Researcher: The target is a PRC-barrel domain containing protein from Halobacteria: MATLTPDDEGKFLVDIEGEQLGIVTAVEDNTAWVDPEPGLGESVLAAFGWTEKGEDDYTVSGDAVDTVTGEEVRVHTDI

The starting binder is a nanobody: EVQLVESGGGLVQPGGSLTLSCAASGFTFPDYYMAWYRQAPGKKRELVAGVSRSGRTNYMDSVKGRFTISRDNAKNSVYLQMNSLRAEDTAVYYCAATAPEPGGGLRKYWGQGTLVTVSS

Structure prediction before any mutation:
């Protein structure tokens, strides 16, 4: 079971298909805050509840984490 | 009040170097992720380099090996050392921080930007 920690800040966030989603900018309360990649598709943004209207609450729950490596946090898209 | 003030931009020839500085005030280091973004005319703002509170760095592929981000928590400052500059590095460079705000949640804070022009 992968657990998010502050040491994961600065890692790339990727989906299970290997597509880069953004950069983890903060970890708090088993939640990753994300700075999304420019130009993510609308279906991807919708899958994570992210909107294009600003930098509001771009988060991913630690419960969605599949794998954490030294460079990446990999997450499921079906949350 | 949180403020980020960039400096160090200017005109430089290809192959040259510049060091950008960003001074932060109104919040407590080192709990913030700090980053440099850039925006060329007609393009979307893009992440250039970032550094976490633990010192982990990340860079866009086109700047790896040429740019180095660092932070000095005692001076509430983040720096971007830019070497081997190219014309495509021409942009306004912005300092940014992602940090907790009172009452919960996170907020991204932006500086006003500093222009870097790389031209022969």
């Amino acid at each position: 079971m992968a657990t998010l920690t502050p040491d994961d800040e600065g890692k790339f966030l990727v989906d299970i298909e290997g597509e880069q989603l953004g950069i983890v900018t903060a970890v708090e309360d088993n939640t990753a805050w994300v700075d999304p990649e420019p130009g993510l598709g609308e279906s991807v943004l919708a899958a994570f509840g992210w909107t294009e209207k600003g930098e509001d609450d771009y988060t991913v729950s630690g419960d969605a984490v599949d794998t954490v490596t030294g460079e990446e946090v990999r997450v499921h898209t079906d949350i | 009040e949180v403020q980020l003030v960039e400096s160090g931009g200017g005109l430089v020839q290809p192959g040259g170097s510049l060091t950008l500085s960003c001074a932060a005030s109104g919040f407590t280091f080192p709990d913030y992720y700090m980053a440099w973004y850039r925006q060329a005319p007609g393009k979307k703002r893009e992440l250039v380099a970032g550094v976490s509170r633990s010192g982990r760095t990340n860079y866009m592929d086109s700047v790896k090996g040429r740019f180095t981000i660092s932070r000095d928590n005692a001076k509430n400052s983040v720096y971007l050392q830019m070497n081997s500059l190219r014309a495509e590095d021409t942009a306004v460079y912005y300092c940014a921080a992602t940090a907790p705000e009172p009452g919960g949640g996170l907020r991204k804070y932006w500086g006003q930007g500093t222009l870097v022009t790389v031209s022969s």

How does it sit, with each chain numbered sequentially?

Modeller: All structures and outcomes here are computed, with no experiment behind them. In the binder's CDR2, Ser52 touches target Glu9, and Arg53 forms a salt bridge with it. Arg56 hydrogen-bonds to the target backbone at Asp7, Glu9 and Gly70, and Asn58 does so at Gly10.

Binder Tyr33, in CDR1, lies across target Gly10, Ile23 and Thr25. From the framework, Tyr37 hydrogen-bonds to target Asp35 and Leu47 meets Ile23. In CDR3, Thr98 touches target Thr25, Leu106 rests on target Trp33, and Lys108 pairs with Asp35.

Researcher: With that as the baseline, is the S52R and N58M variant a weaker or stronger partner for the target?

Modeller: Weaker, the prediction suggests. Binder Ser52 sits against target Glu9, where arginine may be too bulky, and methionine cannot supply Asn58's side-chain hydrogen bond to Gly10. The variant has no reliable placement, so both explanations are inferences.

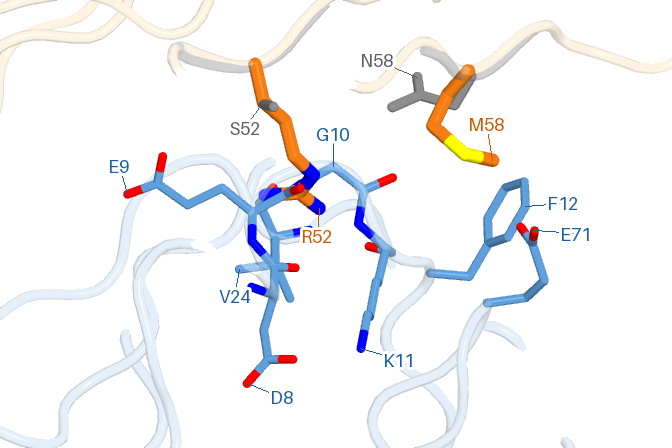
S52R and N58M overlaid on the baseline pose near target Glu9 and Gly10, with old side chains gray, new ones orange and target residues blue. The close-ups each come from a single predicted structure, whose polar contacts are dashed; some don't hold up in repeat predictions, and the text doesn't count them.

Researcher: Is S52R with R53Y a neutral change for binding?

Modeller: No, it is predicted to be detrimental. Tyrosine lacks the charge that pairs binder Arg53 with target Glu9, and an arginine next door apparently does not compensate. How this variant docks is uncertain.

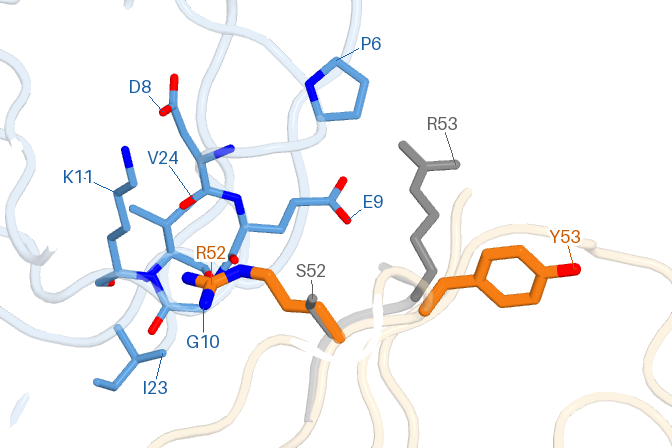
S52R and R53Y overlaid on the baseline pose near target Glu9 and Gly10.

Researcher: Can the S52A and P100L variant out-bind the baseline?

Modeller: Yes, in the prediction it can, and it becomes the baseline. Binder Ala52 keeps serine's contact with target Glu9. In CDR3, Pro100 has no lasting contact, whereas Leu100 reaches target Ala26, Glu28 and Trp33. Added nonpolar packing on these strands is a plausible cause, though this step does not separate the replacements.

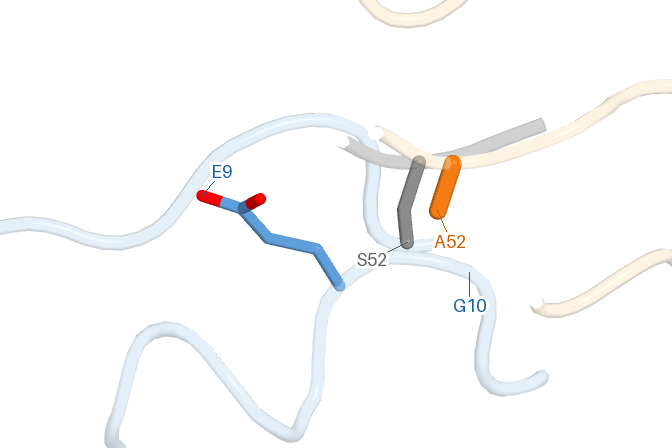
S52A beside target Glu9 and Gly10.

Researcher: Might the N58F and L106R variant be expected to bind more poorly?

Modeller: Yes, poorer binding is expected. In the baseline, binder Asn58 bonds to target Gly10 and touches Phe12 and Ile23, while Leu106 lies against target Trp33 and Asp56. The new contacts are unresolved, but phenylalanine cannot make that bond, and arginine puts a charge in place of a nonpolar side chain.

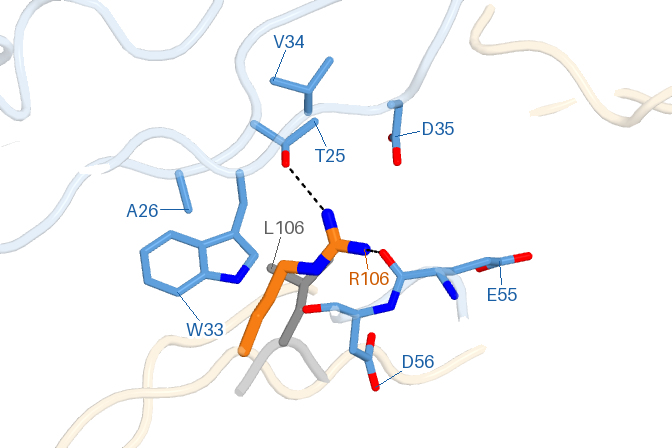
L106R near target Trp33, Asp35 and Asp56.

Researcher: Does N58Q with L106F make this a better binder?

Modeller: No, a worse one, as modelled. Binder Gln58 keeps asparagine's contacts, and Phe106 still meets target Trp33 and Asp56, although its backbone no longer bonds to Asp56. Framework Lys44 gains contact with target Pro38. With so much preserved, the contacts do not clearly explain the decline.

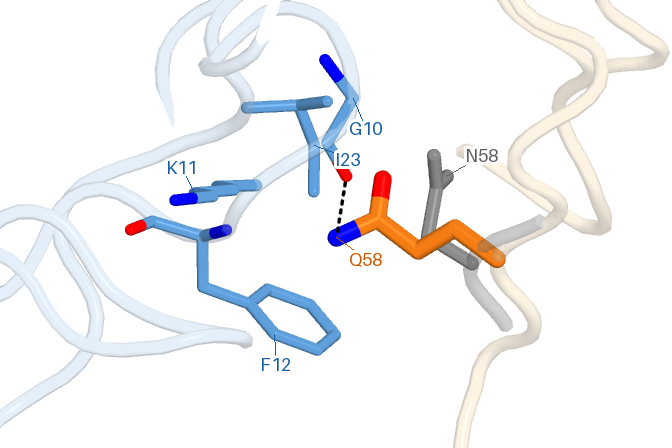
N58Q beside target Gly10, Phe12 and Ile23.

Researcher: Suppose I claim that R53N with R56W beats the baseline. Agree or disagree?

Modeller: Disagree; it is predicted to bind far worse. Asparagine cannot keep binder Arg53's salt bridge to target Glu9. Tryptophan is also ill equipped to replace Arg56, whose guanidinium group can donate hydrogen bonds in several directions to the target backbone. Those losses are likely causes, but no dependable arrangement emerges for this variant.

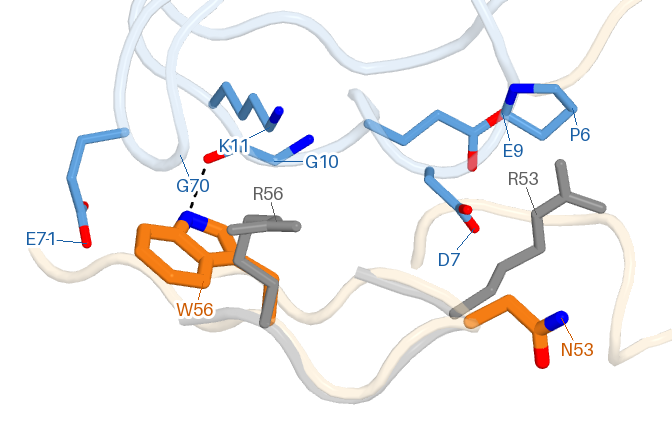
R56W and R53N near target Asp7, Glu9 and Gly70.

Researcher: Is the N58Q and Y59L variant a weaker or stronger partner?

Modeller: Weaker, by the prediction. Binder Tyr59, in CDR2, only grazes target Phe12, while Asn58 bonds to Gly10. The variant cannot be placed with confidence. Both Gln58 variants fall behind, hinting that the longer amide fits less well, but each carries another replacement.

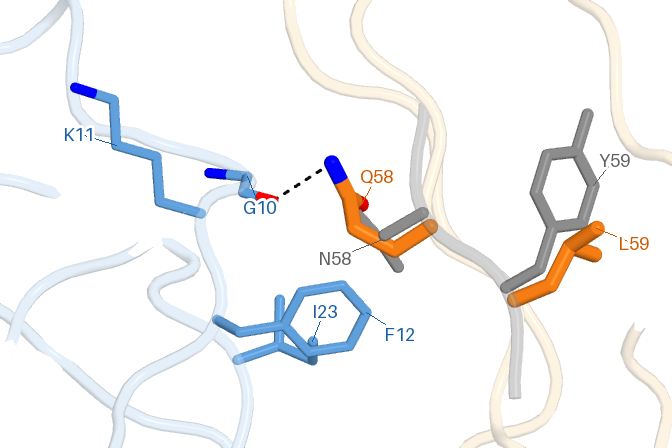
N58Q and Y59L near target Gly10, Phe12 and Ile23.

Researcher: Is Y33F with G104R neutral as far as binding goes?

Modeller: No, it is computed to be beneficial, and both replacements enter the baseline. Binder Tyr33 touches target Ile23 and Thr25 in the preceding design; Phe33 covers these and Gly10 too. Dropping the hydroxyl may let the ring settle more snugly. Binder Lys44 also picks up target Pro38, and Thr98 regains Thr25.

Position 104, in CDR3, makes no persistent contact as either glycine or arginine. It could still act through loop shape or attraction to this acidic target, so the credit remains undivided.

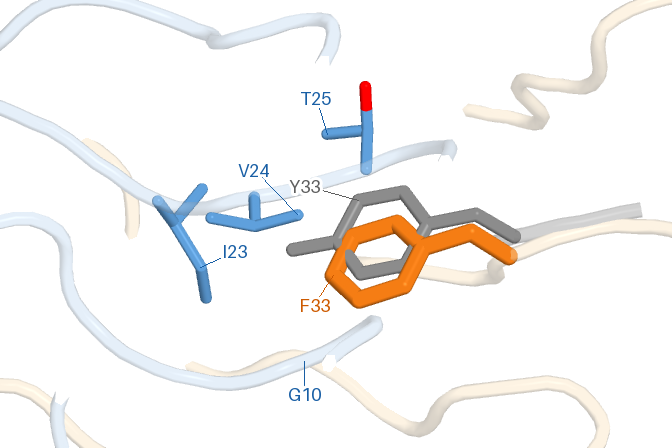
Y33F beside target Gly10, Ile23 and Thr25.

Researcher: Can the T98F and L106Y variant out-bind that baseline?

Modeller: Yes, by a large predicted margin, and both replacements are carried forward. Where binder Thr98 touches only target Thr25, Phe98 spans Thr25 and Asp35. Binder Leu106 lies against target Trp33, Glu55 and Asp56; Tyr106 keeps Trp33, meets Asp57 and adds a hydrogen bond to Thr25.

The two rings plausibly cover the strand surface more fully, with tyrosine offering a polar tip as well. Elsewhere, binder Leu47 gains target Phe12, while Lys108 gives up its salt bridge to Asp35.

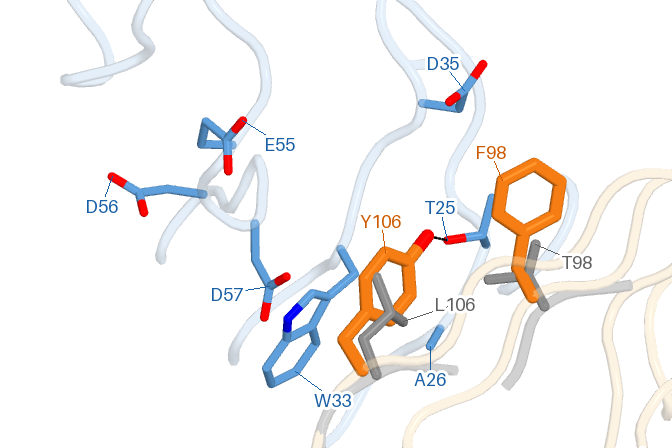
L106Y and T98F near target Thr25, Trp33, Asp35 and Asp57.

Researcher: Might N58L with Y106I be expected to bind more poorly?

Modeller: Yes, much poorer binding is expected. Binder Leu58 touches target Gly10, Phe12 and Ile23 but lacks asparagine's bond to the backbone. Ile106 keeps only target Trp33, losing Asp57 and the bond to Thr25. Framework packing thins at Tyr37, Lys44 and Leu47, although the Lys108 salt bridge returns. Nonpolar contact seems a poor substitute for these hydrogen bonds.

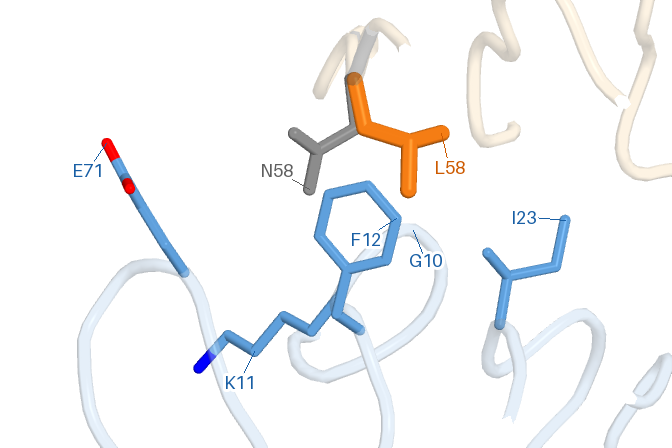
N58L beside target Gly10, Phe12 and Ile23.

Researcher: Does F33Q with R56E make it a better binder?

Modeller: No, a far worse one in the prediction. Binder Gln33 merely brushes the patch that phenylalanine covers. Glu56 hardly reaches target Asp7, and arginine's backbone bonds are gone. A carboxylate cannot donate those bonds and may be repelled by target Asp7 and Glu9. Binder Phe98 also loses target Asp35, while Tyr106 gains packing on Thr25 and Ala26.

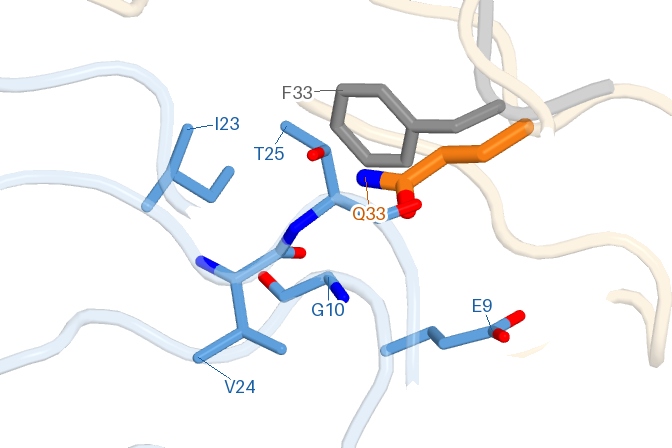
F33Q near target Gly10, Ile23 and Thr25.

Researcher: Say I claim that F33H with Y59L improves on the baseline. Do you agree?

Modeller: I disagree; its modelled binding is far worse. Binder His33 holds on to target Thr25 but not Gly10 or Ile23. Leu59 skims target Phe12 just as tyrosine does. Nearby, binder Leu47 loses Phe12 and Asn58 gains Ile23. The smaller, more polar ring at 33 is the likelier cause, though Y59L may contribute.

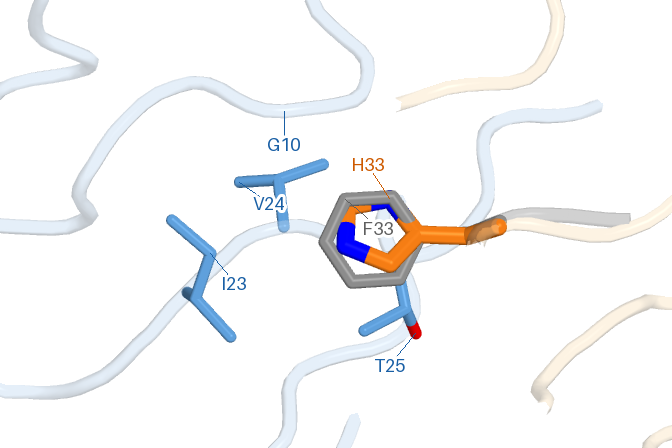
F33H near target Gly10, Ile23 and Thr25.

Researcher: Is the R56T and Y106Q variant a weaker or stronger partner?

Modeller: Much weaker, according to the prediction. Binder Thr56 touches only target Gly10 and is presumably too short to reach arginine's backbone partners. Gln106 preserves the bond to target Thr25 and contact with Trp33, but loses Asp57. Keeping that bond and recovering binder Lys108's salt bridge does not appear to make up for the missing arginine and ring.

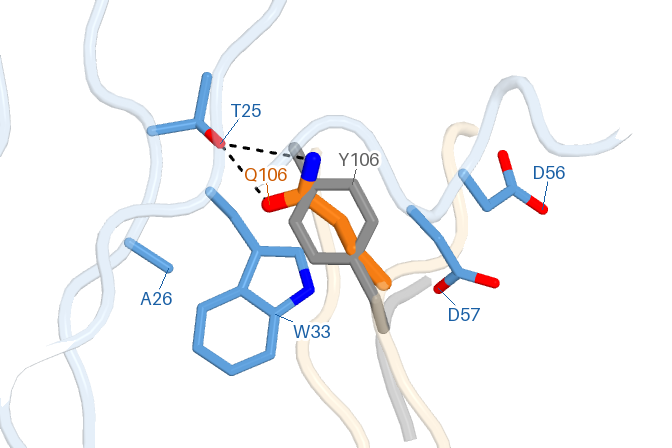
Y106Q near target Thr25, Trp33 and Asp57.

Researcher: Is F33Y with Y106L a neutral change?

Modeller: No, it is predicted to be strongly detrimental. Both positions return to their starting residues. Binder Tyr33 keeps target Gly10 and Thr25 but loses Ile23. Leu106 rests on target Trp33 and bonds through its backbone to Asp57, with no bond to Thr25. Binder Asn58 gains Ile23, and Lys108 pairs with Asp35 again. Since Phe98 and Arg104 are still present, the result suggests that Phe33, Tyr106 or both matter in their own right.

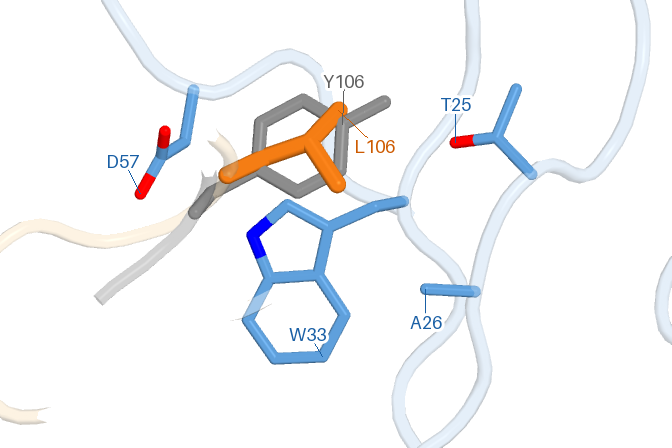
Y106L near target Thr25, Trp33 and Asp57.

Researcher: Can the F33L and R56T variant out-bind the baseline?

Modeller: No, its computed binding falls short. Binder Leu33 retains only target Thr25, so nonpolar character alone may not replace a flat ring. Thr56 makes only glancing contact with target Asp7 and Glu9, without arginine's hydrogen bonds. New packing by binder Lys44 on target Gly39 and by Tyr106 on Thr25 apparently does not close the gap.

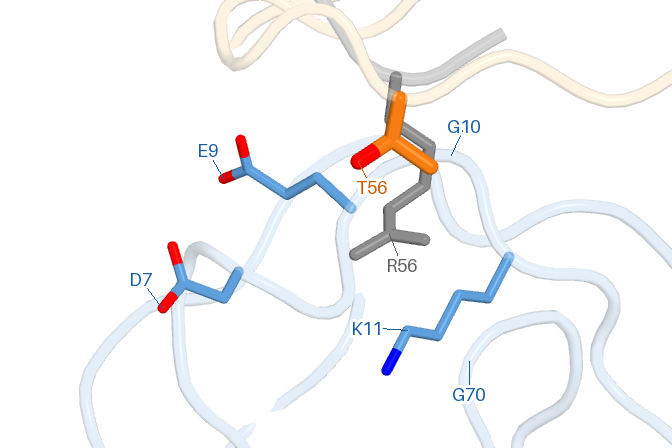
R56T near target Asp7, Glu9 and Gly70.

Researcher: Might F33M with Y106S be expected to bind more poorly?

Modeller: Yes, far poorer binding is expected. Binder Met33 touches the same target residues as phenylalanine. Ser106 bonds to the backbone of target Asp56 but gives up Thr25, Trp33 and Asp57. Binder Tyr37 loses its packing on target Asp35, while Lys108 pairs with that residue and Asn58 gains Ile23. The contacts point toward the missing tyrosine, without ruling out a cost from methionine.

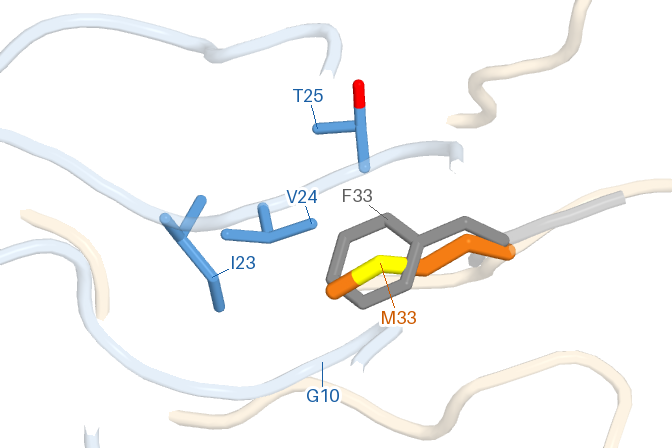
F33M beside target Gly10, Ile23 and Thr25.

Researcher: Which design comes out best overall?

Modeller: The one carrying Y33F, S52A, T98F, P100L, G104R and L106Y. It is predicted to bind far better than the start, with a confidently modelled interface. Its sequence is: EVQLVESGGGLVQPGGSLTLSCAASGFTFPDYFMAWYRQAPGKKRELVAGVARSGRTNYMDSVKGRFTISRDNAKNSVYLQMNSLRAEDTAVYYCAAFALEPGRGYRKYWGQGTLVTVSS

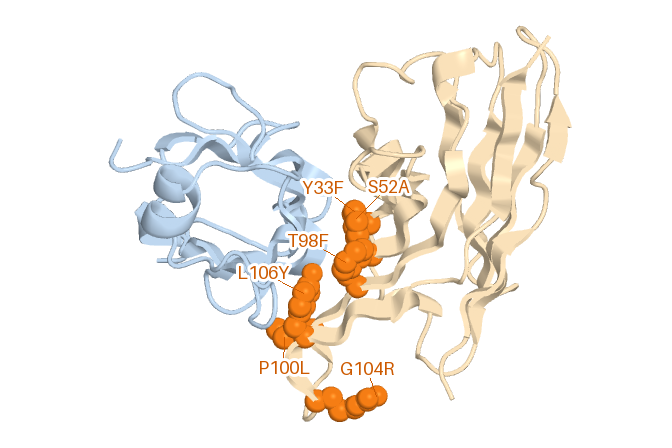
The whole final complex, with the target pale blue, the binder pale orange and side chains that differ from the start as orange spheres.

Researcher: What does this target want from a binder?

Modeller: The predictions favor polar anchors at the target's loops and broad packing across its strands. In the binder's CDR2, that means Arg53 for target Glu9, Arg56 for the backbone at Asp7, Glu9 and Gly70, and Asn58 for the backbone at Gly10. Arg56 seems suitable despite the like charge of nearby target Lys11. Position 52 appears best kept small.

On the strands, they favor binder Phe33 over target Gly10, Ile23 and Thr25, Phe98 over Thr25 and Asp35, and Leu100 against Ala26, Glu28 and Trp33. Binder Tyr106 combines a ring on target Trp33 with a hydrogen bond to Thr25. Framework Tyr37, Lys44 and Leu47 add support, whereas the Lys108 salt bridge looks dispensable.

The predictions disfavor variants that put arginine at binder position 52, replace Arg53, Arg56 or Asn58, exchange Phe33 for a polar or aliphatic residue, or remove the ring of Tyr106. Every step changes two residues, so each single-position preference remains an inference.